Designing a minibinder for Chryseobacterium glutathione synthase

The target is glutathione synthase from Chryseobacterium, possibly a single domain of it: MENKIFMKEDFVRNKDNEYELQFKVSEIGEGSNLITERLNEKNEYETVQVQIRRFDDFVFIVWDKPFDGRIFFDN

The starting minibinder is: NRRYNINKAEIEELIDKLESMLDRYENYGMDDITPEMFMSVFITYLEDKGLDELAEDLKEEVEEKGVEDDVEEIVEVMLEFLKKLL

Here is the predicted structure of the unmutated complex.
């Protein structure tokens, strides 16, 4: 299972004060088996249950705060 | 268009893409897709084609018109901008 590292600065805040991060379907797939981990204050990864949304050729993860983390996906 | 180094056919392709995105949004996306998601998809599409300057100018135009919270108004502003390049 591959992963991509992301930074809190990659998120975009929306009008509802949620934070969105986009990924291309061509890179991570359609979002059916995504596992998202947040890097916590102890520099340990922990699983978080983000919302997943899809539009056009993109998948978005949505959370109430921006965070440094990684996302695991099946090719 | 000389400013962005794109020809009429390329501009028409961008217009077609934007109209297609709006149609999908109206049919499938209105409950879950934010204006920010919509903008980000189109901006990324432009950047992938090497049209970074156009992408920035479109973002600025949307901000200047004050419509960044409404997908239909965003599309109207961006279509008007693109059509003037023809």
């Amino acid at each position: 299972m591959e992963n991509k590292i992301f930074m809190k600065e990659d998120f975009v805040r929306n009008k509802d004060n949620e934070y969105e991060l986009q990924f291309k379907v061509s890179e991570i797939g359609e979002g059916s088996n995504l596992i998202t981990e947040r890097l916590n204050e102890k520099n340990e990864y922990e699983t978080v249950q983000v919302q997943i949304r899809r539009f056009d050729d993109f998948v978005f993860i949505v959370w109430d705060k921006p965070f440094d983390g990684r996302i695991f996906f099946d090719n | 268009n000389r400013r962005y180094n794109i020809n009429k056919a390329e501009i028409e392709e961008l217009i077609d893409k934007l109209e297609s995105m709006l149609d999908r949004y109206e049919n499938y996306g209105m409950d879950d897709i934010t204006p920010e998601m919509f903008m980000s998809v189109f901006i990324t599409y432009l950047e992938d084609k090497g049209l970074d300057e156009l992408a920035e100018d479109l973002k600025e135009e949307v901000e200047e018109k004050g419509v960044e919270d409404d997908v239909e108004e965003i599309v109207e502003v961006m279509l008007e901008f693109l059509k003037k390049l023809l």

All structures here are computed models of binder and target together, and every outcome is a prediction rather than a measurement.

Q: In trial 1, what comes of the binder swaps R24→M in helix 1 and D32→L in the following loop?

A: The pair is disfavored by the calculation. R24 forms a salt bridge with target D56, whereas the uncharged methionine only rests against F55 and D56. Position 32 keeps its hydrogen bond to target R53, which uses the backbone. Losing the salt bridge may be the cost, but the two swaps cannot be judged separately. The starting sequence remains the working design.

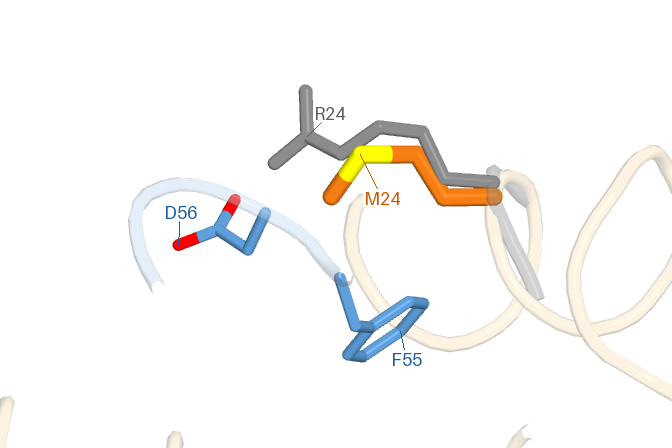
R24→M beside target F55 and D56, with the old side chain in gray, the new one in orange and target residues in blue. Throughout, dashed lines are the polar contacts of just the one model drawn; the text counts only contacts that most of the models share.

Q: Trial 2 makes E36→T and V41→A, both in helix 2. How does the design fare?

A: The modelled interface improves. E36 touches target V12 and N14 and hydrogen-bonds to the backbone of K15, but holds its negative charge near target E20. The neutral threonine lies against V12 and E20. V41 contacts target D56, F58 and F60, while the smaller alanine keeps F58 and makes a backbone hydrogen bond to Q22. Binder S40 loses its own bond to Q22.

Relief of charge repulsion and an easier fit against the target's strands are both plausible reasons, though neither swap can claim the credit alone. Both enter the working design.

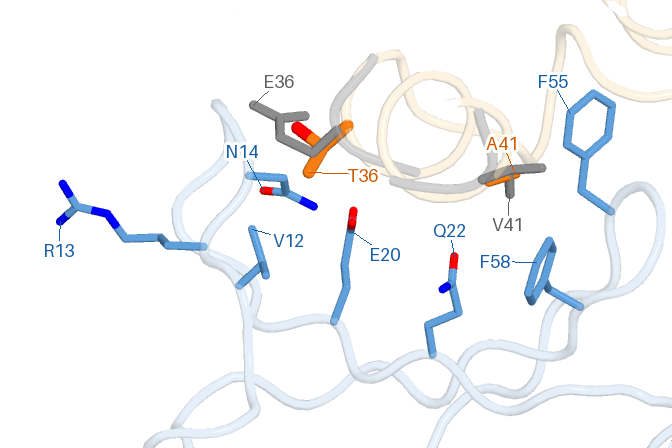
E36→T and V41→A, with target residues including V12, N14, E20, Q22 and F58.

Q: What happens in trial 3, with I33→L in the loop before helix 2 and F38→V in that helix?

A: A large loss is predicted. Both positions contact target F55 before and after, and binder T34, P35 and A41 even gain contacts, so the contacts do not explain the result. Perhaps valine fills less space than the aromatic ring, or leucine's different branching fits poorly around F55. Neither swap is kept.

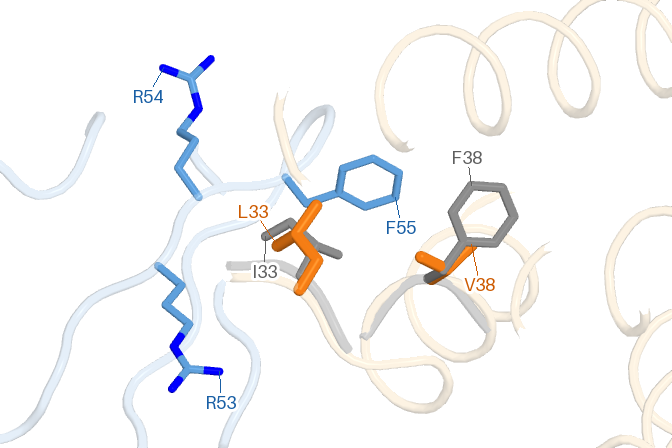
I33→L and F38→V near target R53, R54 and F55.

Q: Trial 4 places A9→K in helix 1. What is the effect?

A: The prediction is essentially unchanged. Neither residue makes steady contact with the target, so the added charge has no evident partner there. A9 stays.

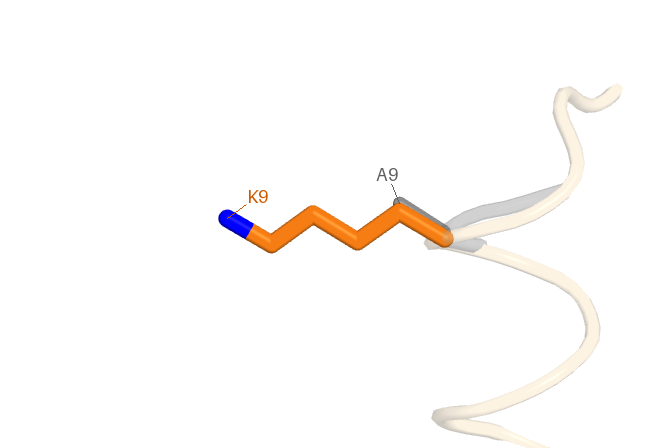
A9→K, with no target residue near enough to draw.

Q: How does the loop swap D69→Y do in trial 5?

A: The calculation has no real preference. Aspartate and tyrosine both lie against target K15, which suggests that this contact does not depend on a negative charge. The working design keeps D69.

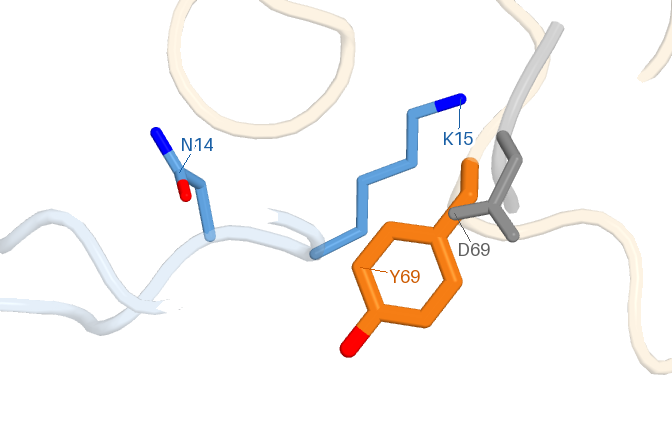
D69→Y beside target N14 and K15.

Q: Trial 6 returns to helix 1 with R24→E. What follows?

A: This brings a predicted gain. In the working design, R24 now only grazes target F55 and D56, without the salt bridge seen at the start. Glutamate settles against F55 and hydrogen-bonds to the backbone of D56. It also puts a negative charge near that aspartate, but the packing and the bond apparently outweigh the repulsion. Charge alone would be a poor guide here. E24 is carried forward.

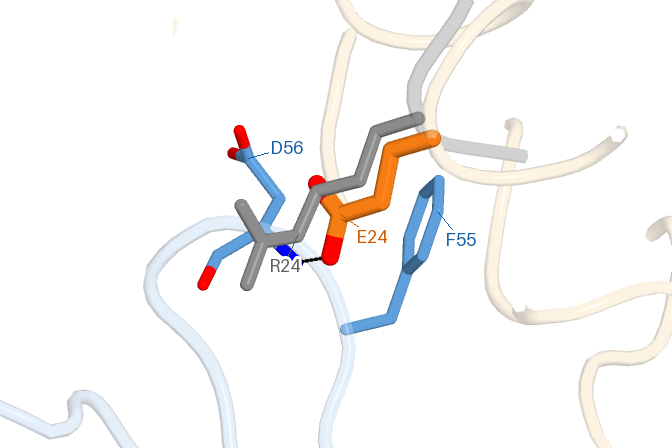
R24→E next to target F55 and D56.

Q: What does D52→T, in the loop after helix 2, do in trial 7?

A: The modelled interface is about as good as before. Position 52 has no lasting target contact with either side chain, and the swap is not adopted.

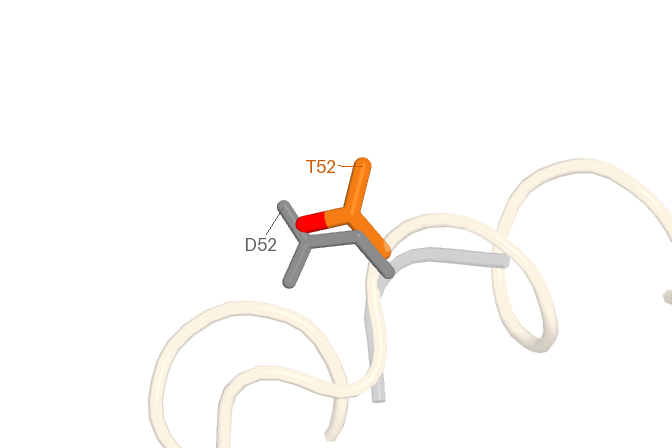
D52→T, with no target residue close enough to show.

Q: Trial 8 combines M21→L in helix 1 with M37→L in helix 2. What is the outcome?

A: The calculation strongly disfavors the pair. M21 lies against target F55 and D56, and M37 against E20, R53 and F60. With the leucines, the model finds no reliable placement for the binder, so new contacts cannot be described. Leucine is hydrophobic too, but it is shorter and branched, and may not follow a surface that flexible methionine can. Either swap or both could be responsible, and both methionines stay.

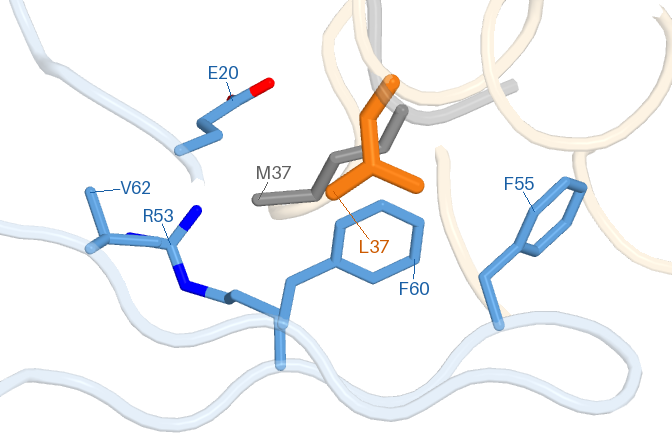
M37→L with target E20, R53, F55, F60 and V62.

Q: In trial 9, where does Y28→N in helix 1 lead?

A: Neither a gain nor a loss is predicted. Neither residue holds a contact with the target. Elsewhere, binder T36 loses a contact with target N14, at no apparent cost. Y28 is retained.

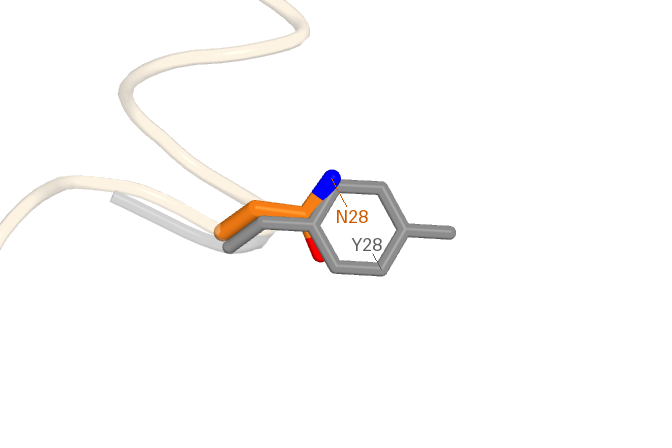
Y28→N, with no target residue within drawing range.

Q: Trial 10 reverses a charge in helix 3 with E60→K. How does it compare?

A: The two versions come out about level in the calculation. Binder position 60 does not engage the target with either charge, which probably explains the indifference. The working design is unchanged.

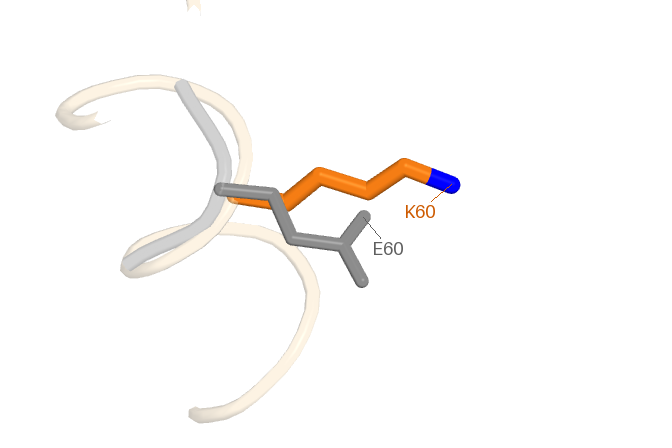
E60→K, with no target residue near enough to appear.

Q: What results from K49→R in helix 2 in trial 11?

A: The predicted interface holds steady. The swap preserves the positive charge, and neither side chain finds a regular partner on the target. K49 remains.

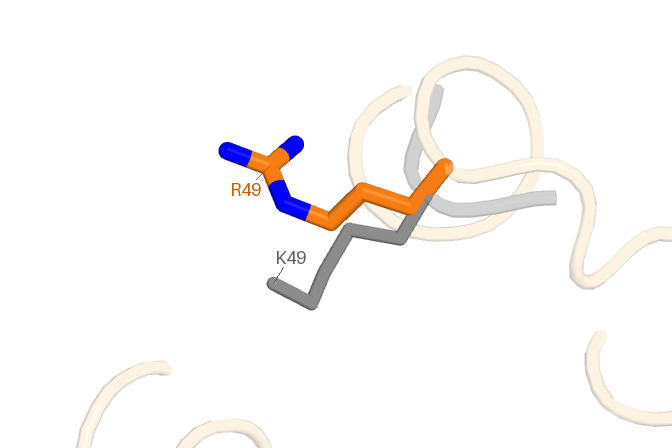
K49→R, with no target residue close enough to be drawn.

Q: Trial 12 lengthens a loop side chain with D32→E. What does the calculation say?

A: It treats the two much alike. The backbone hydrogen bond to target R53 persists, and glutamate adds some packing on that arginine without a clear benefit. Aspartate, leucine and glutamate all keep this bond, as suits a main-chain interaction. D32 stays.

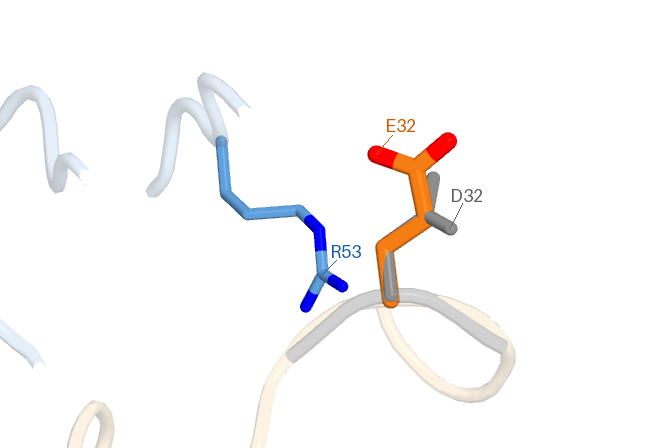
D32→E beside target R53.

Q: In the same loop, how does T34→L fare in trial 13?

A: The modelled interface deteriorates. T34 both touches and hydrogen-bonds to target E20. Leucine has no hydroxyl to offer and lies against N14 and K15 instead. Binder T36 trades its packing on E20 for a hydrogen bond, and P35 and A41 gain contacts, but these changes seem not to compensate. A small polar side chain probably suits this spot beside a carboxylate, and T34 is kept.

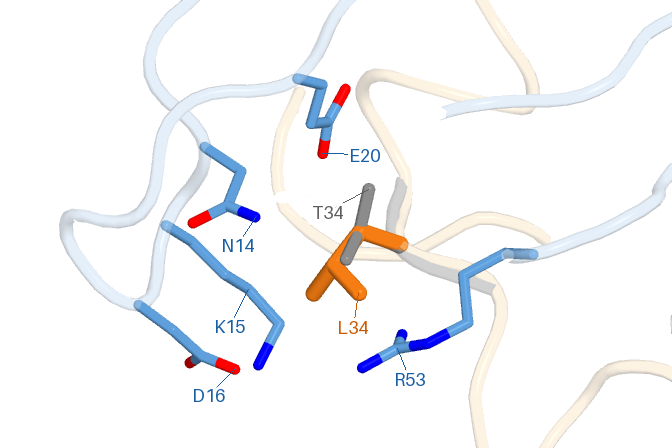
T34→L among target residues including N14, K15, E20 and R53.

Q: Trial 14 makes T36→D in helix 2. What happens?

A: The predicted loss is large. T36 sits against target V12, N14 and E20. Aspartate keeps only the packing on N14 and brings a negative charge near E20. Binder T34 also loses its packing on E20, although S40 regains its bond to Q22. Like the original E36, this acid probably repels E20, and it lacks threonine's methyl group for meeting V12. The swap is dropped.

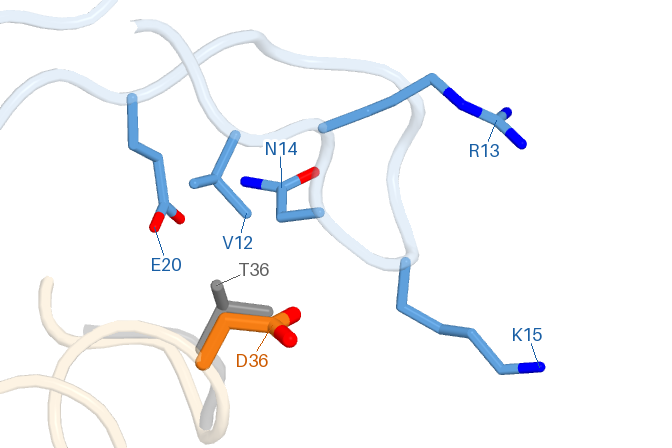
T36→D with target V12, R13, N14, K15 and E20.

Q: And M37→D, one residue along helix 2, in trial 15?

A: The modelled interface deteriorates sharply. M37 spans target E20, R53 and F60, but with aspartate there the binder has no dependable docked position. A short, charged group likely cannot replace the hydrophobic contact with F60 and may also repel E20. This swap stands alone, so it shows that position 37 matters in its own right. M37 stays.

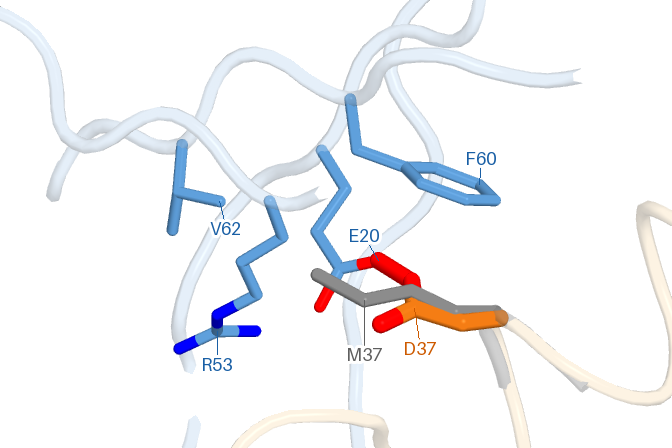
M37→D near target E20, R53, F60 and V62.

Q: Trial 16 pairs E24→T in helix 1 with D48→G in helix 2. What is the result?

A: The calculation disfavors the combination. Threonine still touches target F55 but gives up the hydrogen bond to the backbone of D56. Glycine removes the salt bridge between binder D48 and target K24, and may also loosen the helix. Binder A41 picks up a contact with F55. Either lost polar interaction could account for the outcome, and neither swap is kept.

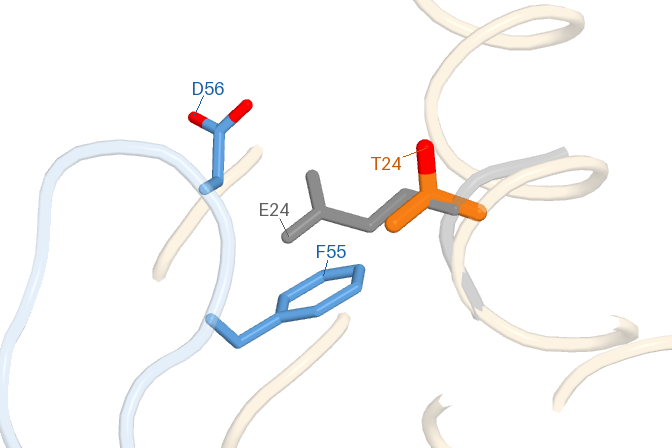
E24→T beside target F55 and D56.

The best design overall is the working design from trial 6, carrying R24→E, E36→T and V41→A. It shows a large predicted gain over the start, and its interface is modelled with confidence.

Its sequence is: NRRYNINKAEIEELIDKLESMLDEYENYGMDDITPTMFMSAFITYLEDKGLDELAEDLKEEVEEKGVEDDVEEIVEVMLEFLKKLL

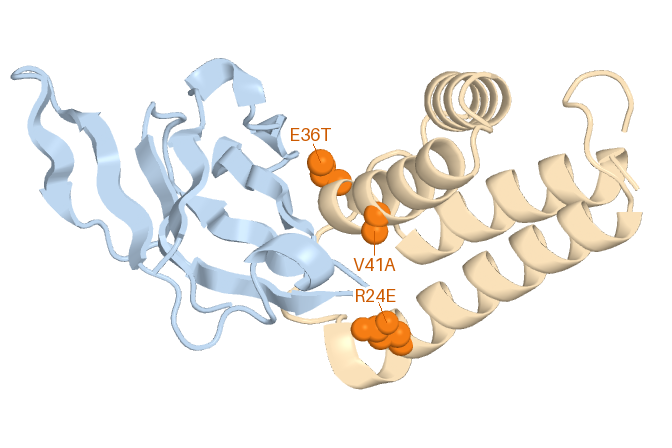
The whole final complex, with the target in pale blue, the binder in pale orange and side chains that differ from the start as orange spheres.

For this target, the predictions favor hydrophobic cover around F55, supplied by binder M21, Y25, I33 and F38, and a long, flexible M37 reaching toward target F60. Beside target E20 they favor small, neutral, polar residues, here T34 and T36. Alanine at 41 suits the surface at target F58, though it is tested only together with T36. Glutamate is the favored residue tried at 24, where it reaches the backbone of target D56.

The modelled interface also includes salt bridges from binder K17 to target D56 and from binder D48 to target K24, and hydrogen bonds from the backbone of binder D32 to target R53 and from binder T44 to target Q22. The predictions argue against aspartate at 36 or 37, leucine at 34, and the paired hydrophobic swaps tried at 21 and 37 or at 33 and 38. The swaps at 9, 28, 49, 52, 60 and 69 make little computed difference.